The binder covered a largely helical surface of a TetR/AcrR family transcriptional regulator from Actinomycetota, where aromatic and aliphatic side chains lay among charged ones. The binder itself was a helical miniprotein of 73 residues. Nothing was measured in the laboratory: all structures and effects on binding were computational predictions.

Target sequence: MEGGPVPSIEEPRNARSRRTHQALLVAARELIEQDGLAALTMTTVAERAGVSRRATYLHFASRTDLILALYRHLGETERLGESLQAVWDSPDAVSAVAEWAAHIARAHPRILAVSRAVESARHDDPGAAAMWEYTMSNWLRGCTRLVAWLERDGVLHPGLTVRTAADLLWGLMSWDLLERLIVDRGWSADEFADRLEALLTATFVDQGRRL

Starting binder: DDDDDDDDDEEERRERNEAQAELFREVIAYLDSPDFDEDTDREEIERFIYEQSPDTSVARAVLEFVEAQLDIF

In silico complex, binder last:
């Protein structure tokens, strides 16, 4: 199975190979975040990373493979698990809704550009489509966990079931909502968190019982 | 001829990517099934993945991504 010529980098674990691999990932993320997804090409990433196009192709077969490599490690790089854990550590479900809004506001702007790149790639790449679908399914399970907690605490809005509340919360977590308010309209993360919390509370929590 | 070896590597990479995509869809269906209980069945995800995929490298790649995502949502 190991066919084909391999350039001077025969072992991906050596220090030079690892340094080149990481330089390409850093360069790709910078291009996407600073100049937009269209600026990312195998040529531009090689130039930004200070390596040849040939070396670039030894690490990543395509622009999409590079994007997916960024995506695979995004949660660890941005410490999303630590940020989200504050939600589940809340003393009750209503407090968890507030922390959910805070989590979105502090964490999601940092992953927006790479997430949009995968979202764009999913239309033409089965691997991107599958990883995107998995992530969206995982988000829905998280949304379901939160609204099910509201129901267990007896404070879920009486007009909603857990299913409809989870679907609606998942829809509200749209990248479009975040991008329009924070990026396009210039809302601070604090303002976004406050307004999102108010929206989620008014929508999902039985305010008559909260008193 | 030397440069033509890239076509075989590209086909193998494409086949691996397609196998990974299929396995991801199987994992999604499993996690969404009524038989799955996230609180007690996390270890079973690994077993499911390796049972569904005869290619160990495909299974490992999918498992690593799935495990990275379990604690995020």
């Amino acid at each position: 199975m190991e066919g084909g010529p391999v350039p001077s980098i025969e072992e991906p674990r050596n220090a030079r190979s690892r340094r080149t691999h990481q330089a390409l990932l850093v360069a790709a993320r910078e291009l996407i975040e600073q100049d937009g997804l269209a600026a990312l090409t195998m040529t531009t990433v090689a130039e930004r990373a200070g390596v040849s196009r040939r070396a670039t192709y030894l690490h990543f077969a395509s622009r999409t493979d590079l994007i997916l490599a960024l995506y695979r490690h995004l949660g660890e790089t941005e410490r999303l698990g630590e940020s989200l854990q504050a939600v589940w550590d809340s003393p009750d479900a209503v407090s968890a809704v507030a922390e959910w809004a805070a989590h979105i506001a502090r964490a999601h702007p940092r992953i927006l550009a790479v997430s949009r790149a995968v979202e764009s790639a999913r239309h033409d790449d089965p691997g991107a489509a599958a990883m995107w679908e998995y992530t969206m399914s995982n988000w829905l399970r998280g949304c379901t966990r939160l609204v099910a907690w509201l129901e267990r605490d007896g404070v879920l809005h009486p007009g909603l079931t857990v299913r409809t509340a989870a679907d609606l919360l998942w829809g509200l977590m749209s990248w479009d909502l975040l991008e329009r308010l924070i990026v396009d309209r210039g809302w601070s993360a604090d303002e976004f968190a406050d307004r999102l919390e108010a929206l989620l509370t008014a929508t999902f929590v039985d305010q008559g019982r909260r008193l | 001829d030397d440069d033509d070896d890239d076509d075989d590597d590209e086909e193998e990479r494409r086949e691996r990517n397609e196998a990974q995509a299929e396995l991801f869809r199987e994992v999604i269906a499993y996690l969404d099934s009524p038989d799955f209980d996230e609180d007690t069945d996390r270890e079973e995800i690994e077993r499911f993945i390796y049972e569904q995929s005869p290619d160990t490298s495909v299974a490992r790649a999918v498992l690593e991504f799935v495990e990275a995502q379990l604690d995020i949502f």

At the outset, the binder's first and third helices met around target Y134, with target M131 and R141 also in contact. Each candidate added binder mutations to the current lead, initially the starting design, and was compared with it.

The first candidate combined Q20E and V27L in helix 1, where Q20 had grazed target R72 and V27 had barely reached target Y134. The pair was expected to enhance affinity and became the current lead. E20 formed a salt bridge with target R72, while the longer L27 packed against target Y134. Either contact could have accounted for the gain.

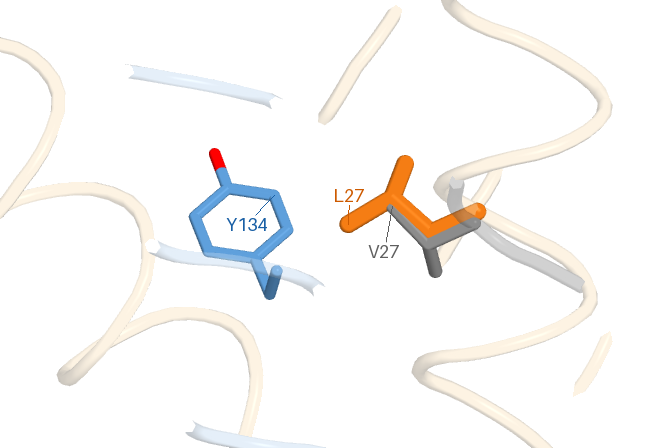
V27L beside target Y134, with the old side chain in gray, the new one in orange and target residues in blue. Dashes in these pictures mark polar contacts in a single prediction; only those that persist from model to model count as bonds in the text.

A21L and L31F came next, also in helix 1. A21 had lightly touched target P126, G127 and A130, and L31 had rested on target R141. A large reduction in affinity was expected, and the pair was dropped. No reliable bound pose emerged, so crowding by either larger side chain remained only a guess.

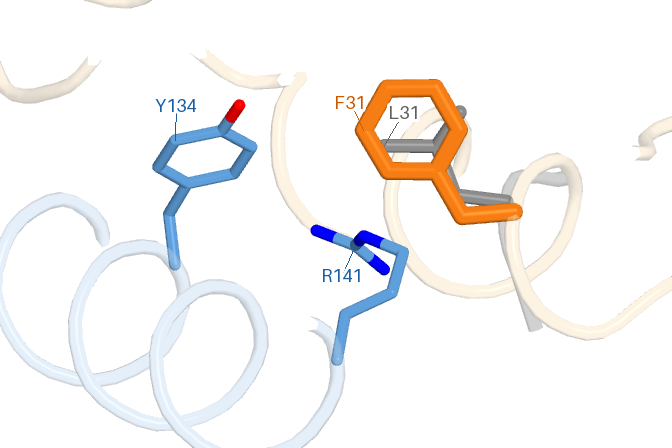
L31F with target Y134 and R141.

R13M replaced a helix 1 arginine that skimmed target A61 and D65, while F65Y altered a helix 3 ring lying against target Y71, R72, M131 and Y134. This candidate was expected to reduce affinity sharply and was discarded. The complex could not be modelled confidently, leaving the responsible mutation unclear.

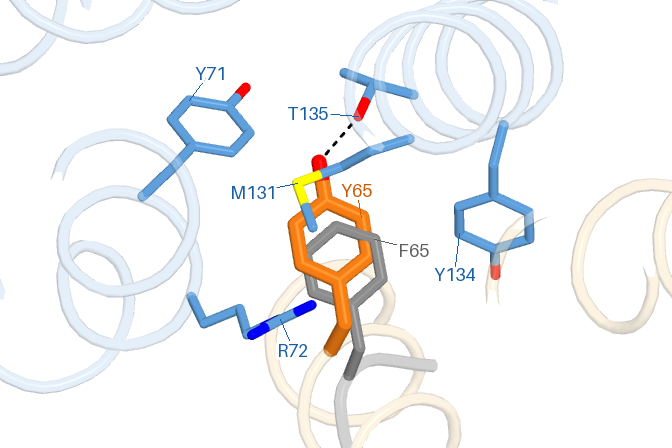
F65Y among target Y71, R72, M131, Y134 and T135.

In helix 1, D32Q neutralized an aspartate that had formed a salt bridge with target R141. On its own, it was expected to reduce affinity greatly, and D32 stayed. There was no dependable pose to inspect, but losing the charge pairing was a likely cause.

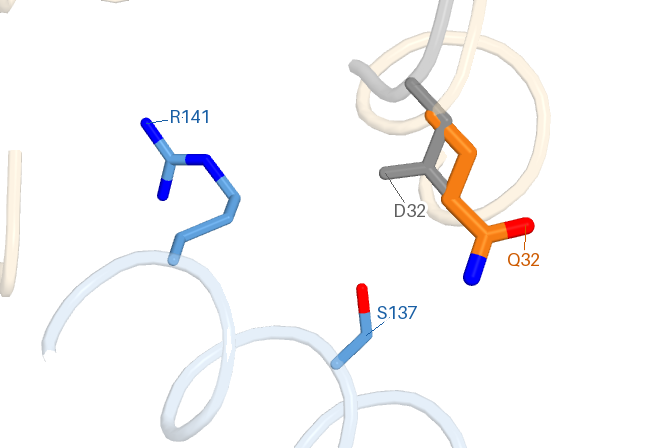
D32Q near target S137 and R141.

F65Y, in the same largely hydrophobic cluster, was then paired with Y50R at a helix 2 position without steady target contact. Expected affinity fell steeply, so neither was kept. Again no convincing pose was found. The shared mutation suggested that the cluster accommodated a hydroxyl poorly, although F65Y was never tested alone.

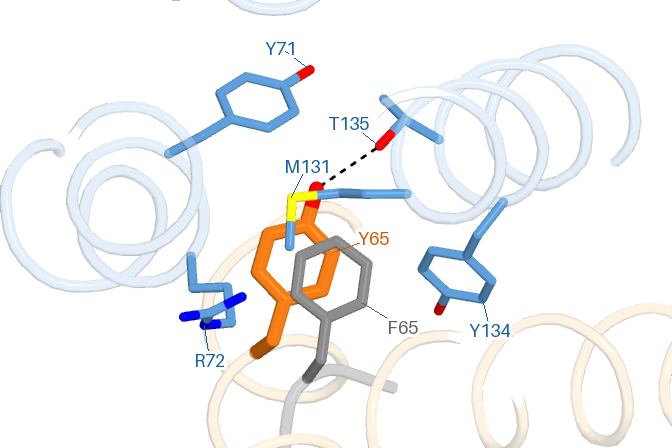
F65Y with target Y71, R72, M131, Y134 and T135.

E20I exchanged the glutamate paired with target R72 for a branched hydrocarbon. It was expected to enhance affinity greatly and entered the current lead. I20 packed on target L68 and the pose shifted: binder R16 gained contact with target A61 and a salt bridge to target D65, and binder N17 hydrogen-bonded to target T64. Some packing by binder I28, F65 and F73 was lost. Hydrophobic contact and the new seating apparently outweighed those losses and the former salt bridge.

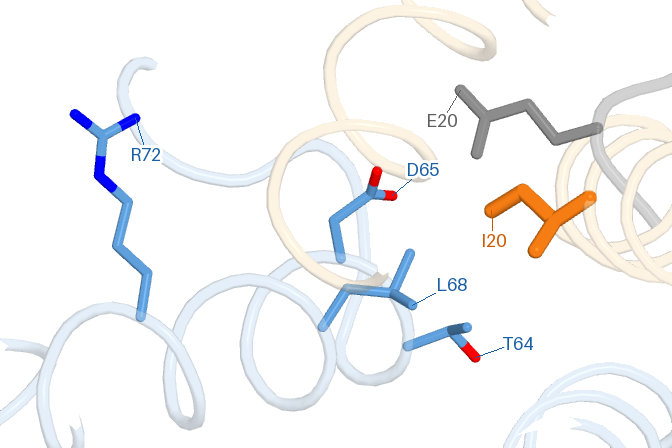
E20I with target T64, D65, L68 and R72.

Near the end of helix 3, I72R replaced a residue that packed on target L80 and I111 and made a backbone hydrogen bond with target H103. The expected result was a severe reduction in affinity, and I72 was retained. The arginine only brushed target G81 and L84, the pose moved, and binder Q69 lost its backbone hydrogen bond with target N138. A charged group probably suited this hydrophobic patch poorly.

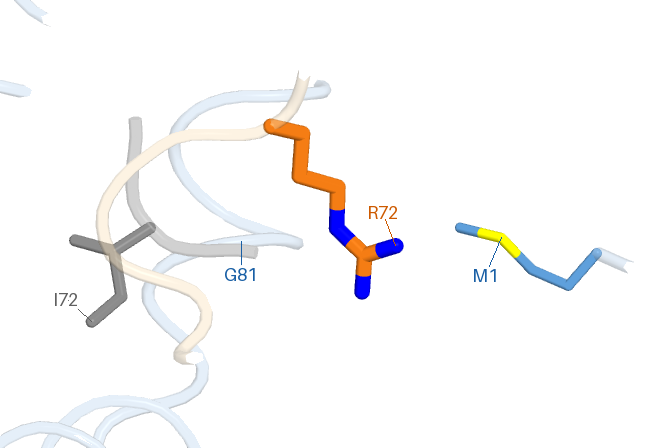
I72R with target M1 and G81, the old binder overlaid on the new pose.

R16A shortened the helix 1 arginine that lay on target A61 and paired with target D65. This was expected to reduce affinity substantially and was rejected. Alanine made no lasting contact, suggesting that arginine's reach and positive charge had helped secure this end of the helix.

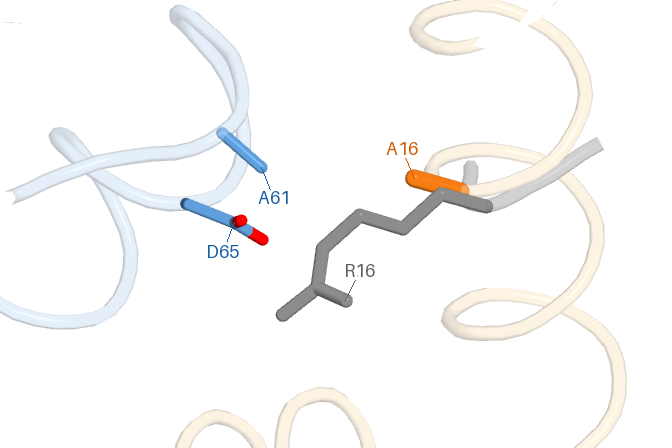
R16A beside target A61 and D65.

Another candidate joined I20R, L31Y and V66I. I20 had contacted target L68, L31 target Y134 and R141, and V66, in helix 3, target Y134. Together they were expected to reduce affinity by a wide margin, and none was adopted. R20 formed a salt bridge with target D65, Y31 added hydrogen bonds, and I66 still met target Y134. However, the packing of position 20 on target L68 disappeared, as did the bond from binder N17 to target T64. These losses plausibly mattered more than the new polar contacts.

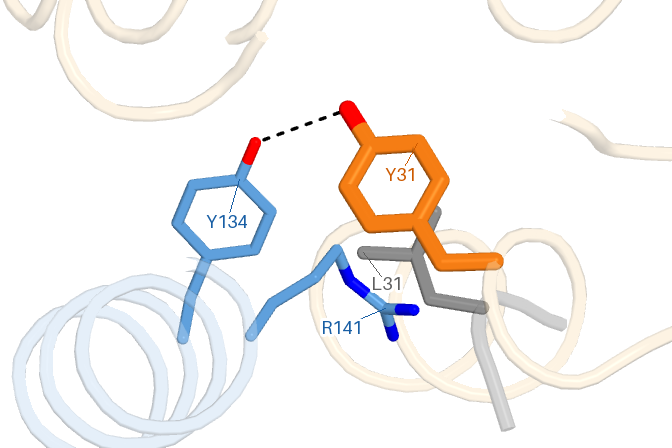
L31Y with target Y134 and R141.

N17T, L31Q and R47A followed. N17 had hydrogen-bonded to target T64, D125 and the G127 backbone, L31 lay on target Y134 and R141, and R47 in helix 2 had no steady partner. An enhancement of affinity was expected, making this the current lead. T17 kept the bond to target T64 and packed on target P126, Q31 preserved its packing while hydrogen-bonding to target Y134, and A47 stayed clear of the interface. Combining polar bonds with packing may have helped, but no single mutation could be credited.

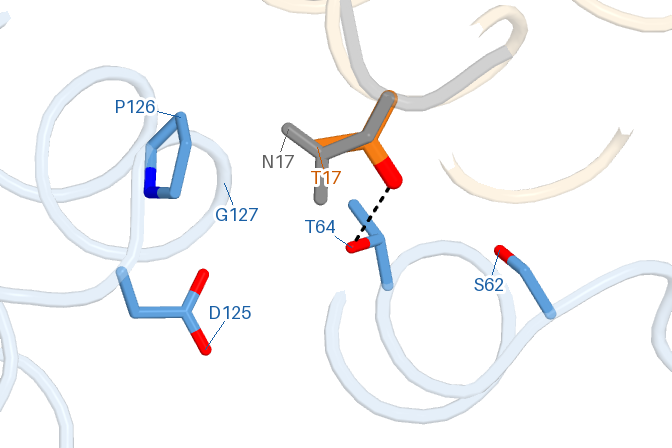
N17T among target S62, T64, D125, P126 and G127.

F73Y added a hydroxyl to the binder's terminal residue, which had nestled against target H108, I111, T135, W139 and W175. It was expected to leave affinity about unchanged and was not taken up. Y73 hydrogen-bonded to target H108 but packed only against that residue and target W139, so the new bond may simply have offset lost contact.

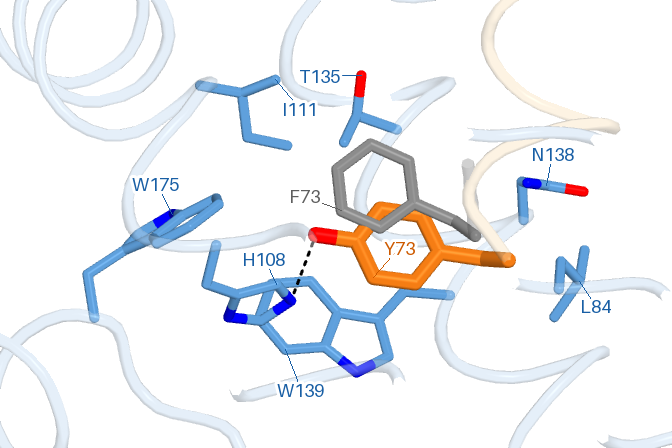
F73Y with target H108, I111, T135, W139 and W175 among the surrounding residues.

Q69M and I72Y were then combined with F73Y. Q69 in helix 3 had packed on target Y134 and T135 and hydrogen-bonded to the latter, I72 lay on target L80 and I111, and F73 occupied its aromatic pocket. Expected affinity hardly moved, and the current lead stood. M69 gave up hydrogen bonding but reached target Y71, Y72 lay along target G75, E76, L80 and G81, and Y73 relocated toward target Y71, L80 and I111. The binder's tip seemed able to find a comparable alternative fit.

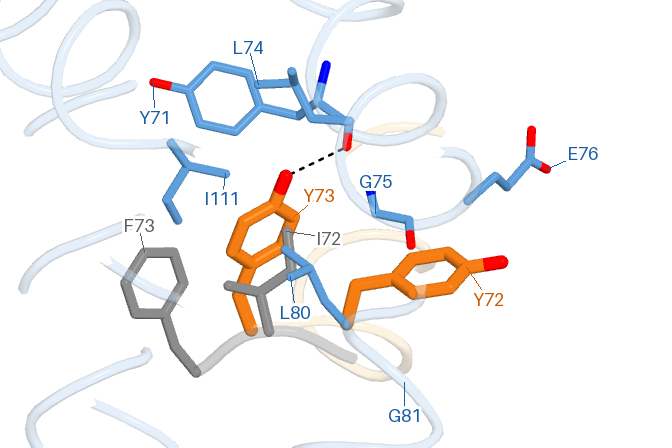
F73Y and I72Y with target Y71, G75, E76, L80, G81 and I111.

D6I, V66A and I72V changed, respectively, a loop residue paired with target R53, a contact with target Y134, and the side chain on target L80 and I111. No appreciable change in affinity was expected, and the set was left behind. I6 lost the salt bridge, but A66 and V72 kept their packing partners, suggesting that smaller nonpolar residues sufficed there.

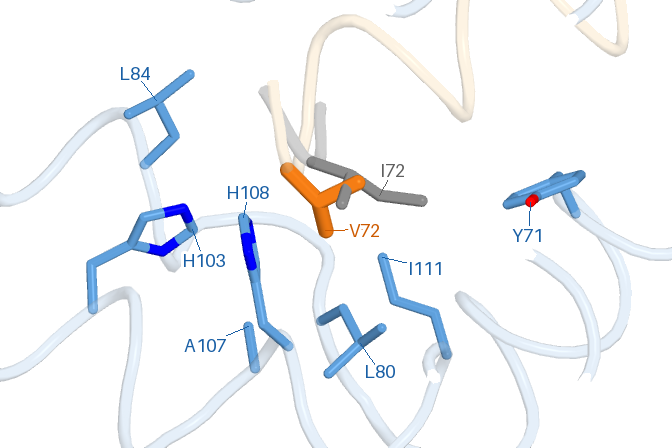
I72V with target L80, H103, H108 and I111 among its neighbors.

Next were E18Q, Q31I and I72L. E18 in helix 1 had no regular partner, Q31 was hydrogen-bonded to target Y134, and I72 rested on target L80 and I111. The trio was expected to preserve affinity and was not carried forward. Q18 stayed free, I31 packed on target S137, N138 and R141, and L72 behaved much like isoleucine. Fresh packing at position 31 perhaps compensated for leaving target Y134.

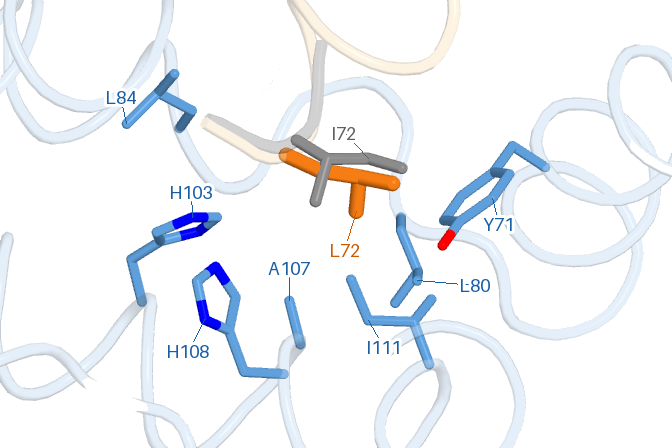
I72L with target L80, H103, H108 and I111 among its neighbors.

Q31E, L70Y and F73Y altered the glutamine on target Y134 and R141, a helix 3 leucine grazing target L84, Y134 and N138, and the terminal ring. With affinity expected to stay similar, the current lead remained. E31 added a salt bridge with target R141, Y70 packed on target N138, and Y73 hydrogen-bonded to target H108 and W139. Binder E38 lost its salt bridge with target R145, possibly cancelling some benefit.

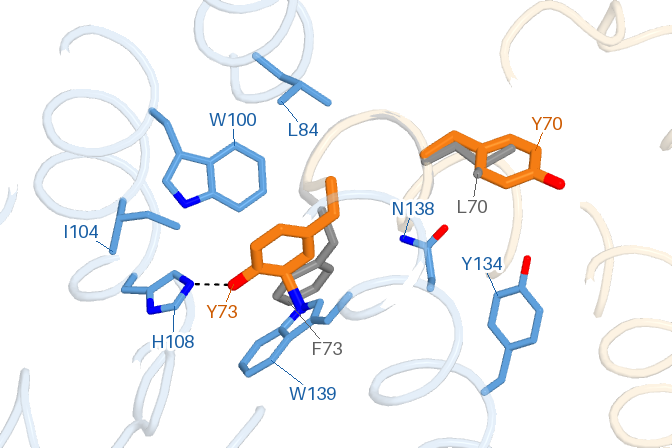
F73Y and L70Y with target W100, H108, Y134, N138 and W139.

R13K was tried with D71S. R13 had hydrogen-bonded to target Y57 and touched target S62, close to the like-charged target R53, while D71 in helix 3 lay on target G81. These mutations were expected to make little difference to affinity and were set aside. K13 kept both the hydrogen bond and the nearby like charge, and S71 barely met the target, suggesting that the surrendered packing contributed little.

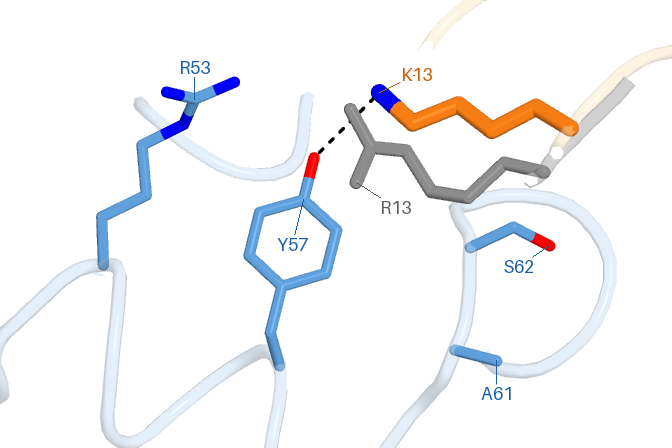
R13K with target R53, Y57, A61 and S62.

R16Y, D32L and E38Q each replaced a charged residue, paired respectively with target D65, R141 and, from a binder loop, R145. A major reduction in affinity was expected, and all were rejected. Y16 still hydrogen-bonded to target D65, but L32 and Q38 scarcely touched the target. Lost salt bridges were the likely reason, in keeping with R16A and D32Q.

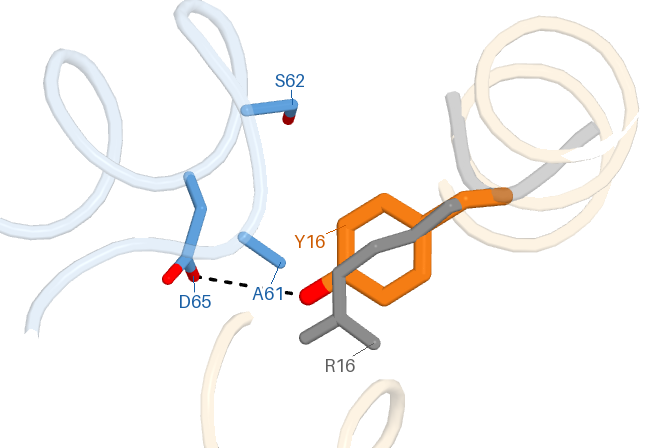
R16Y with target A61, S62 and D65.

D7P and F24L, both in helix 1, were combined with F73Y. D7 had no steady contact, F24 lay on target L68, A130, M131 and Y134, and F73 sat by target H108 and W139. The combination was expected to enhance affinity and became the current lead. P7 remained off the target, L24 kept the packing except with target L68, and Y73 hydrogen-bonded to target H108 while touching target W100 and W139. Since F73Y alone had been neutral, the other mutations probably contributed, though the contacts did not reveal how.

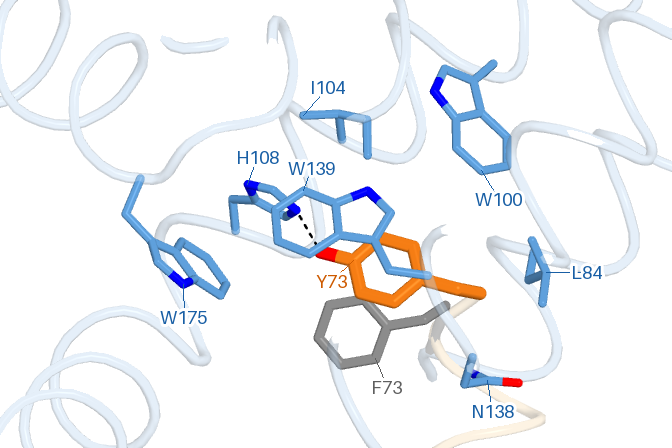
F73Y with target W100, H108 and W139 among the surrounding residues.

That candidate was the best overall, with a confidently modelled interface and an expected affinity far above the starting design's. It carried D7P, N17T, Q20I, F24L, V27L, L31Q, R47A and F73Y.

Final binder: DDDDDDPDDEEERRERTEAIAELLRELIAYQDSPDFDEDTDREEIEAFIYEQSPDTSVARAVLEFVEAQLDIY

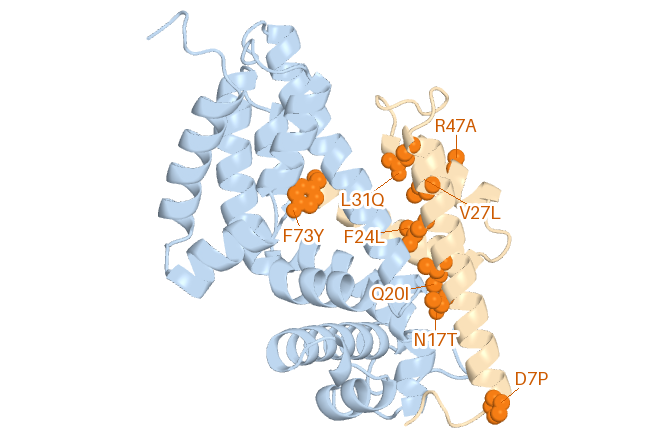
The final complex, with the target in pale blue, the binder in pale orange and side chains that differ from the start as orange spheres.

For this target, the predictions favored a hydrophobic center flanked by salt bridges. Binder L24, L27, I28, F65 and V66 gathered around target Y134, and isoleucine at binder position 20, against target L68, gave the clearest single gain. On either side, the predictions favored a positive R16 facing target D65 and a negative D32 facing target R141. Binder T17 and Q31 supplied both packing and hydrogen bonds, although position 31 also accepted isoleucine or glutamate in combinations. At the tip, binder position 72 suited uncharged, largely hydrophobic side chains near target L80, and position 73 accepted phenylalanine or tyrosine beside target H108 and W139.

The predictions argued against neutralizing binder R16 or D32, placing arginine at position 72, or trading the packing at position 20 for a salt bridge. Tyrosine at position 65 and aromatic rings at position 31 also looked unfavorable, though both were seen only alongside other mutations.